Engineer: An arginine on a target helix, flanked by leucine and alanine side chains, offers a charge in the midst of a greasy patch. The target is a leucine-rich repeat protein from Rhabditida, possibly just one domain of it, and the binder is a nanobody.

Target: MYSLEYLDLRNNAIETVESVYPLGSLPCLEALYLKGNPVRKVVEYRTRLLEAFGERNWEVRLDGKAPDDRERDTVRLRLALRRAREEKEEKERKRREKIEEKIRRCY

Starting nanobody: QVQLVESGGGLVQPGGRLRLSCAASGFTLDIYIMQWYRQSPGTERELVAAILTSSDVTDYGDSVKGRFTISRDNAKTTVYLEMNSLKPEDTATYYCSADTGYRFYWGRGTQVTVSS

Computed backbone of the complex, before any changes:
């Protein structure tokens, strides 16, 4: 599975981006076909799914089409905000760990 | 009930200004990102601006950088889009969107028309 470069899921009953979002973790996947699935009717389904591929999103063709300029800009913006959230959560987690360490040591 | 209600659209001349508002209500889950999208007839929706609700970090699509500013009012769960130096190319239906981590919620849109 992790060496998979091509996945054809056409003509199925896939309804949500969430159900196929894990495909973004496949490091070698470059061609994904979803034509004939209800998920293609979801507003922004292409950019929401391309976001799952992270920085390699420009390498992925959905139904034979690589991301265009609008799609790449959208994914870039969403990834930048995701990184900002992760950085804030990491800082907050580290702060809690220091507080808990002090409590264990002093209380 | 989840609701996103846009307002502030209208007709404006090139070089003009508009301020859009979006009021969010009925959300039981934390909203992660508030966003403005736009769409012209015959085109796909384009992300215009987004704001991270936990820290007010913002980002913009390349076509509006330096001209548009997204902001929000924490007390009222309202997001704004300040649009300056408007061009005919900015003519579109503007949609407010809320992202709770996995789901996007959409308003009905407000029309912005930039024409002489």
């Amino acid at each position: 599975m992790y060496s998979l470069e091509y996945l054809d899921l056409r003509n199925n009953a896939i309804e949500t981006v969430e159900s196929v979002y894990p495909l973004g973790s496949l490091p070698c996947l470059e061609a994904l076909y979803l034509k004939g699935n209800p998920v293609r009717k979801v507003v922004e389904y292409r950019t929401r799914l391309l976001e799952a591929f992270g920085e390699r999103n420009w390498e992925v063709r959905l139904d034979g089409k690589a991301p265009d300029d609008r799609e790449r800009d959208t994914v870039r913006l969403r990834l930048a905000l995701r990184r900002a959230r992760e950085e804030k959560e990491e800082k907050e987690r580290k702060r809690r760990e220091k507080i808990e360490e002090k409590i264990r040591r002093c209380y | 009930q989840v609701q996103l209600v846009e307002s502030g659209g209208g007709l404006v001349q090139p070089g003009g200004r508009l301020r859009l508002s979006c009021a969010a209500s009925g959300f039981t889950l934390d909203i992660y990102i508030m966003q403005w999208y736009r769409q012209s007839p015959g085109t796909e929706r384009e992300l215009v601006a987004a704001i991270l609700t936990s820290s007010d970090v913002t980002d913009y699509g390349d076509s509006v950088k330096g001209r548009f500013t997204i902001s929000r009012d924490n007390a009222k769960t309202t997001v704004y889009l300040e649009m300056n130096s408007l061009k005919p190319e900015d003519t579109a239906t503007y949609y407010c969107s809320a992202d709770t981590g996995y789901r996007f919620y959409w308003g009905r849109g407000t029309q912005v028309t930039v024409s002489s």

Analyst: That arginine is the target's R78, paired at the start with binder D99. Numbering runs sequentially along each chain, not by an antibody scheme. Nothing here is measured, and every structure and binding effect is a model's prediction.

Engineer: How do the binder swaps I51Y, R103L and F104K change affinity?

Analyst: They probably lower it, and no reliable pose emerges. Binder I51 only grazed target L81 and R103 had no steady partner, but F104 lay against target R48 and R78. A lysine there may be repelled by those arginines, though this trial cannot single it out.

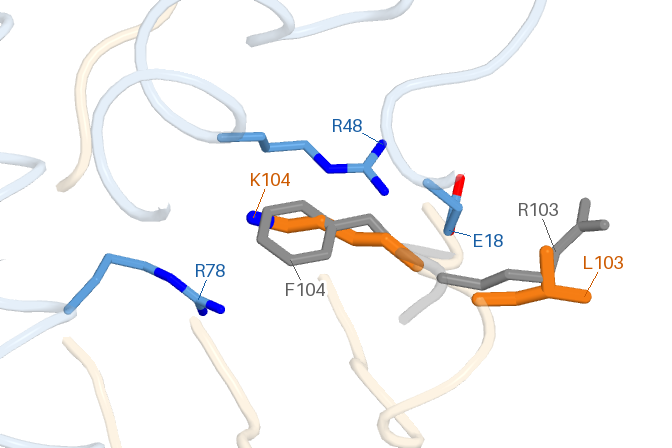
F104K and R103L overlaid on the earlier pose near target E18, R48 and R78, with old side chains gray, new ones orange and target residues blue. These views use one predicted model apiece and draw its polar contacts as dashes; a bond that most other predictions lack is treated as absent in the text.

Engineer: Is the binder improved by L52W, S55K and D99Q?

Analyst: It appears not; predicted binding worsens and the pose is uncertain. In CDR2, L52 rested on target A84 and R85, and S55 brushed target K88. The swaps add bulk, put a positive charge near that lysine and remove the acid facing R78. Any of these could hurt.

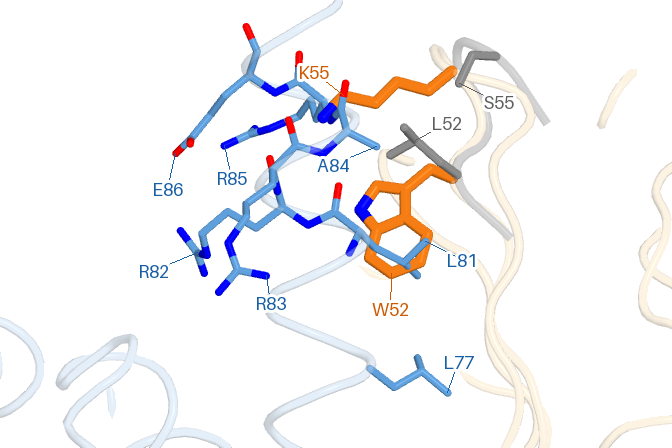
L52W and S55K overlaid on the earlier pose near target L81, A84 and R85.

Engineer: Do I33V and D99R give better affinity than the working design has?

Analyst: No, poorer predicted affinity, with no dependable pose. Valine shortens the CDR1 side chain that touched target L81, while arginine replaces the salt bridge to target R78 with a possible repulsion.

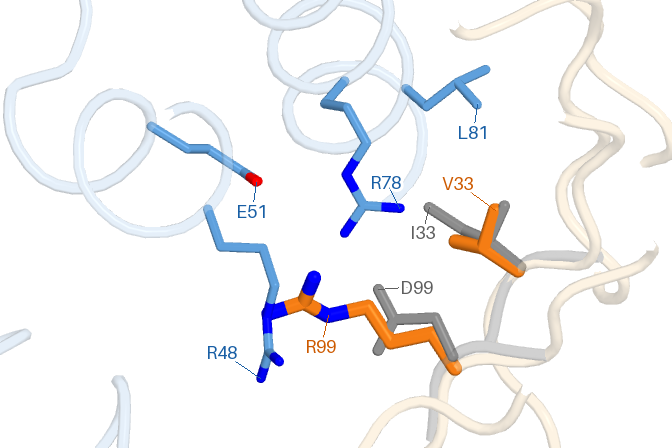
D99R and I33V overlaid on the earlier pose near target R48, R78 and L81.

Engineer: What would you anticipate from D99Y with F104Y?

Analyst: Essentially no change in predicted binding, but a different pose. Binder Y99 has no steady contact, and Y104 sits on target A84, away from R48 and R78. The old salt bridge is gone, yet this other arrangement fares about as well. The starting sequence remains the working design.

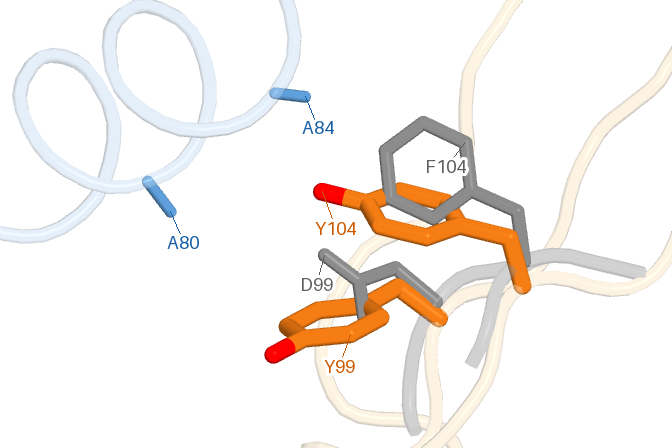
F104Y and D99Y near target A80 and A84, with the old binder overlaid on the new pose.

Engineer: Do I33T and V57F weaken or strengthen the association?

Analyst: They are predicted to strengthen it, and both are kept. In CDR2, V57 reached only target A84, whereas F57 covers A80, L81 and A84. Small alanines plausibly leave room for a ring to lie against the helix. Binder T33 still touches L81, as A50 now does.

Target R78 gains a hydrogen bond from binder Y37 but loses its links to binder Q35 and D99, and the two chains' E44 residues come close. The ring is a tempting explanation for the gain, but it is not isolated.

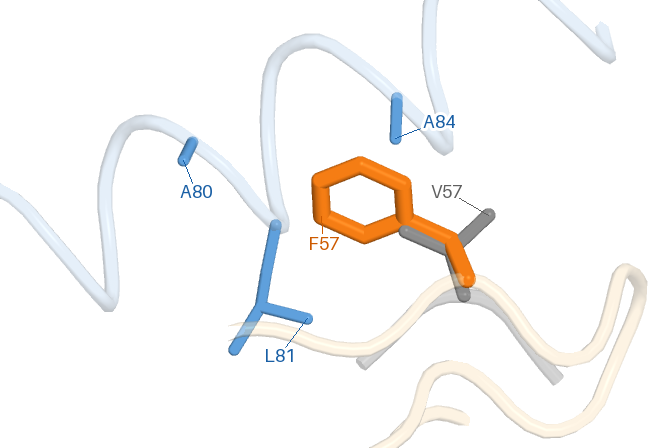
V57F beside target A80, L81 and A84.

Engineer: How do A50P and F104R affect affinity?

Analyst: They probably lower it sharply, leaving no trustworthy pose. Binder A50 lay against target L81, and proline could distort its strand. Binder F104 lay against target R78, where another arginine would bring like charges together.

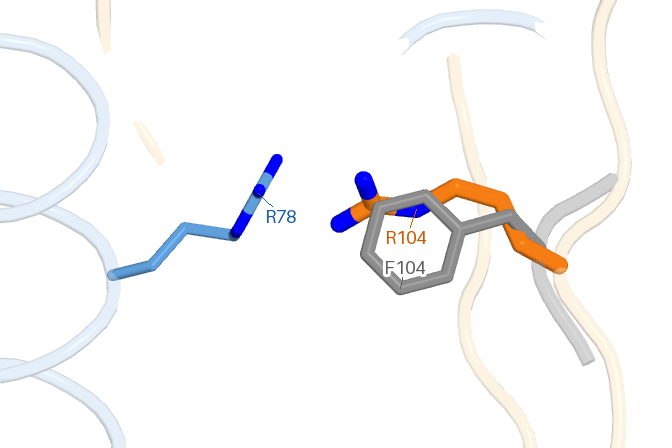
F104R overlaid on the earlier pose beside target R78.

Engineer: Is the binder improved by D59E?

Analyst: It appears so in the prediction, and E59 joins the working design. Both acids at this CDR2 position form a salt bridge with target R76 and rest on L77, while binder T33 loses its packing on L81. This lone swap earns the credit. The extra methylene may let the acid reach R76 more comfortably, though the contacts do not establish that.

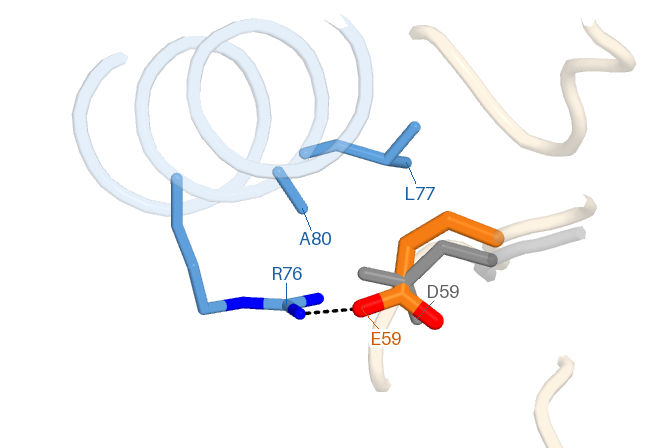
D59E beside target R76, L77 and A80.

Engineer: Do A50W and S55N give better affinity than the working design has?

Analyst: No, far poorer predicted affinity, and the pose cannot be trusted. Binder S55 only skimmed target K88, but A50 was already against L81. I suspect tryptophan has no room there.

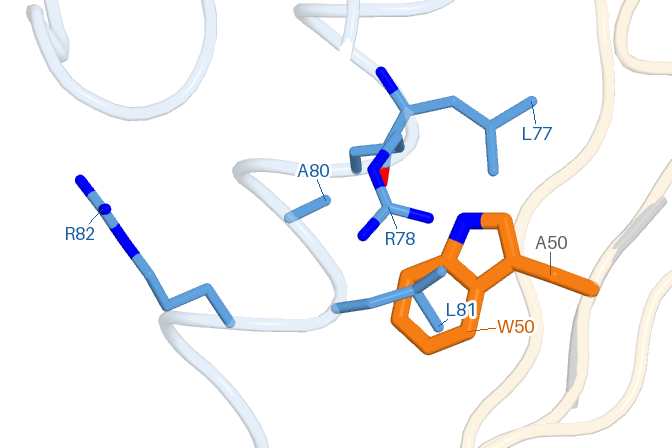
A50W overlaid on the earlier pose among target L77, R78 and L81.

Engineer: What would you expect from Y32W, S55Y and F57T?

Analyst: A steep decline in predicted binding. Binder W32 keeps the contact with target R85 and Y55 settles on K88, but T57 hardly reaches the patch its ring covered. Binder E59 loses its R76 salt bridge and picks up L81, while A50 loses L81 and S54 loses its packing on K88. The new contacts seem a poor trade for the ring and the bridge.

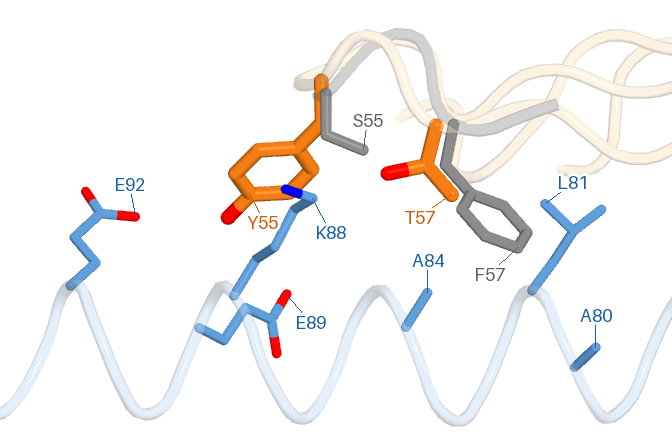
F57T and S55Y near target A80, L81, A84 and K88.

Engineer: Do T33I, F57V and F104L weaken or strengthen the association?

Analyst: They are predicted to weaken it greatly, with no clear pose. Two restore starting residues, at binder 33, which was only grazing target L81, and at 57. The variant gives up both the ring on target A80, L81 and A84 and the ring on R48 and R78, so the blame cannot be divided.

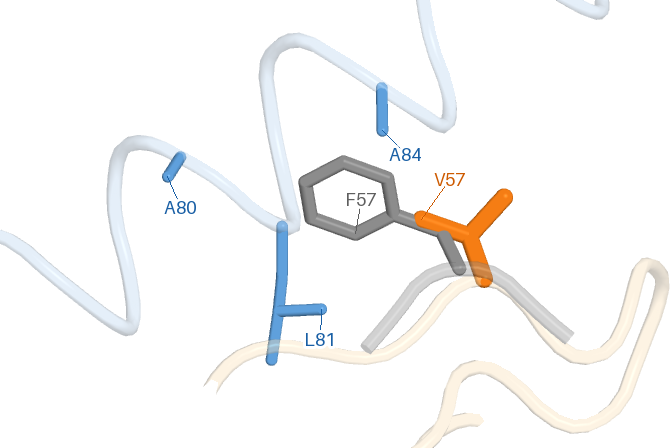
F57V beside target A80, L81 and A84.

Engineer: How do Y32I, A50G and Y102W change affinity?

Analyst: They probably raise it, and all three carry forward. Binder I32 rests on target R85 as the tyrosine did, and W102 in CDR3 stays at the fringe of target E18. G50 gives up packing on L81 and only brushes it and L77. Losing a methyl might let the helix settle closer, but no added contact explains the gain.

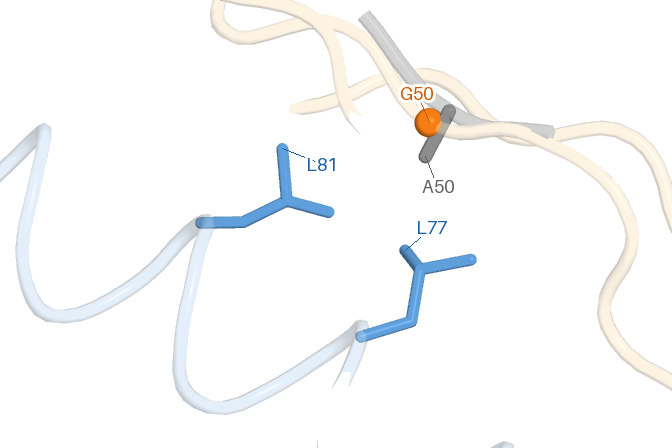
A50G beside target L77 and L81.

Engineer: Is the binder improved by G50R, L52F and F104W?

Analyst: It appears not; predicted binding worsens greatly and no convincing pose remains. Arginine puts a long, charged chain where glycine faced target L77 and L81. The other swaps enlarge side chains already resting on target A84 and R85, and on R48 and R78. Crowding is a reasonable guess.

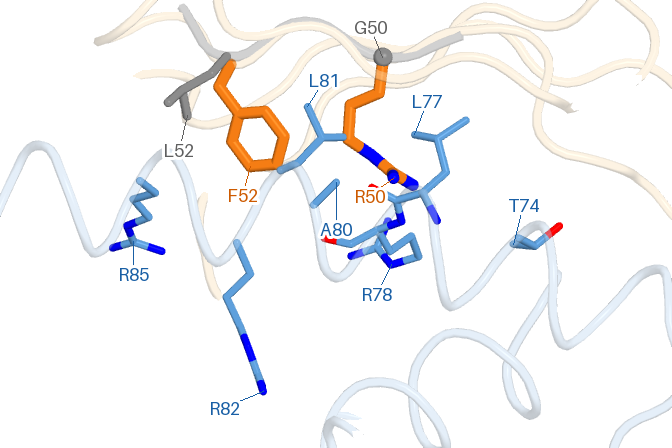
L52F and G50R overlaid on the earlier pose near target L77, R78, L81 and R85.

Engineer: Do G101S, W102F and R103H give better affinity than the working design has?

Analyst: Yes, better predicted affinity, so these CDR3 swaps are kept. Binder 101 still has no steady partner, and 102 and 103 still only skim target E18. Elsewhere, binder L47 gains a backbone hydrogen bond with target T74, and S55 now rests on K88. The effect may be indirect, through loop shape or less positive charge near a basic surface.

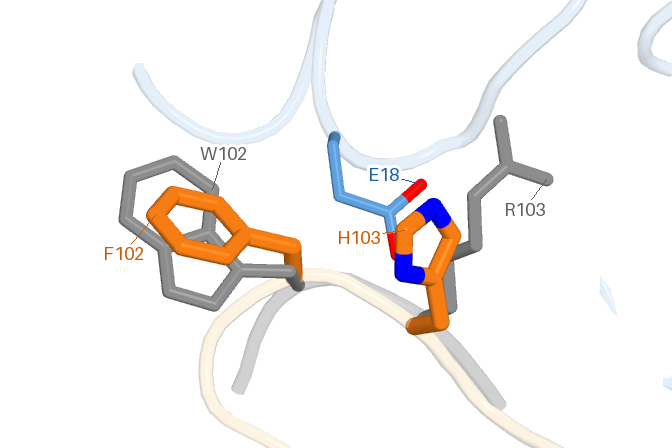
W102F and R103H near target E18.

Engineer: What would you anticipate from L52F with F102L?

Analyst: Essentially no predicted change, so neither is kept. Binder F52 retains target A84 and R85 and adds K88, which binder S55 loses. L102 remains marginal to target E18. A ring at 52 seems tolerable, which points suspicion toward G50R or F104W in the earlier trial with L52F.

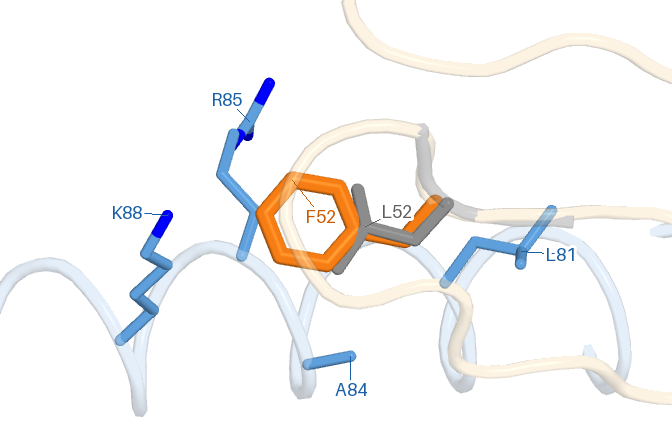
L52F beside target L81, A84, R85 and K88.

Engineer: Do F57L and D99F weaken or strengthen the association?

Analyst: They are predicted to weaken it greatly, and the pose changes. Binder 57 leaves the target's A80, L81 and A84 for D73 and T74. Binder D99, which has regained its R78 salt bridge in the working design, becomes a ring lying on target R83. Losing two anchors together may be what displaces the binder.

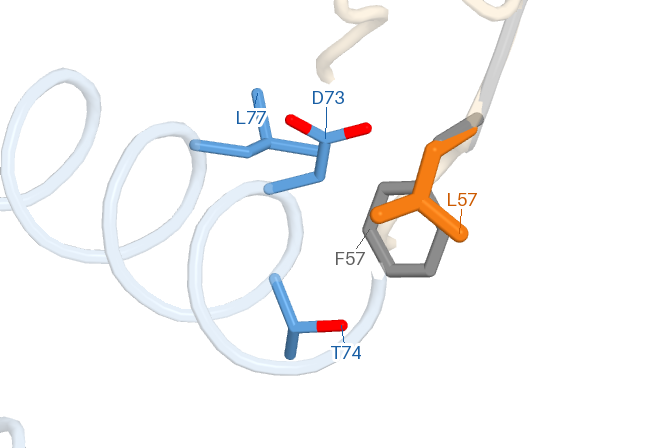
F57L near target D73, T74 and L77, with the old binder overlaid on the new pose.

Engineer: How do G50A and F102Y affect affinity?

Analyst: They probably lower it sharply, although both restore starting residues. Binder A50 packs against target L81 again, and Y102 just grazes E18, as the phenylalanine did. The contacts do not explain so large a drop. It fits a preference for glycine at 50, but position 102 also changed in both trials that exchanged glycine and alanine.

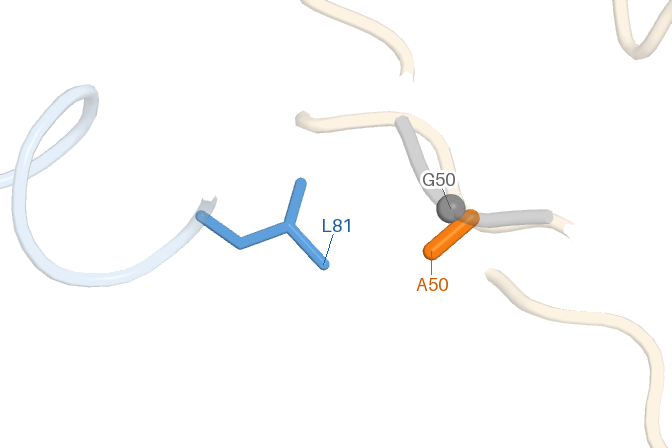
G50A beside target L81.

Engineer: Is the binder improved by F57M, D99G and F102W?

Analyst: It appears not; predicted binding worsens in a different pose. Binder M57 lands on target R70 and D73, away from the alanine patch. G99 cannot bridge to target R78, and neither it nor W102 holds a steady contact. Again the binder shifts when the ring and the acid go together.

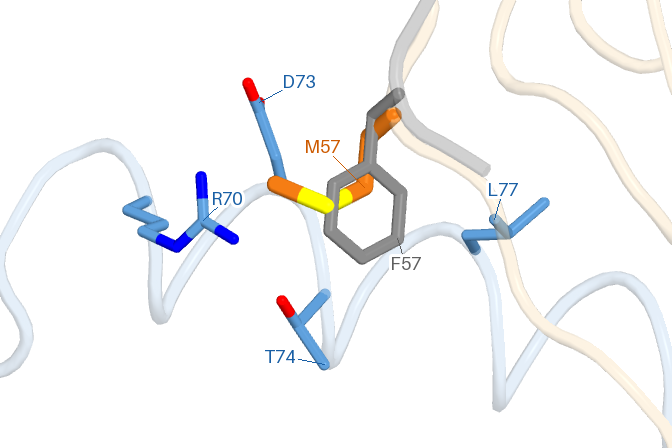
F57M near target R70, D73, T74 and L77, with the old binder overlaid on the new pose.

Engineer: Which design is best overall?

Analyst: The working design carrying Y32I, I33T, A50G, V57F, D59E, G101S, Y102F and R103H relative to the start. Its predicted binding is far better, and its interface is modelled with confidence.

Final nanobody: QVQLVESGGGLVQPGGRLRLSCAASGFTLDIITMQWYRQSPGTERELVAGILTSSDFTEYGDSVKGRFTISRDNAKTTVYLEMNSLKPEDTATYYCSADTSFHFYWGRGTQVTVSS

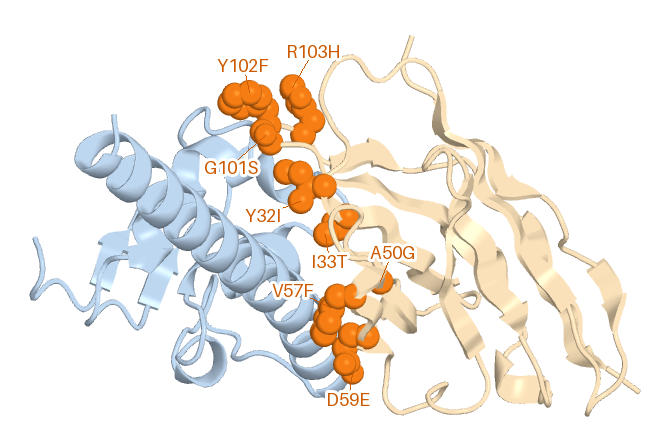
The final complex, with the target pale blue, the binder pale orange and side chains that differ from the start as orange spheres.

Engineer: So what does this target want from a binder?

Analyst: The predictions favor nonpolar cover for its helix and acids for its arginines. Binder F57 covers target A80, L81 and A84, L52 rests on A84 and R85, and I32 on R85. Glutamate is preferred to aspartate at binder 59, the only isolated swap, and shares target R76 with binder D62. At target R78, the favored arrangement is binder D99 with F104, although that salt bridge is not present in every improved model.

The framework also carries the interface, though its residues go unvaried. Binder L47 lies on target T74 and L77, while binder Y37, R45 and W106 meet the target's loop at V43 and E44.

With the caution that these swaps came in groups, the predictions favor glycine at binder 50 and disfavor bulk or proline there, positive charge at 99 or 104, and giving up the ring at 57.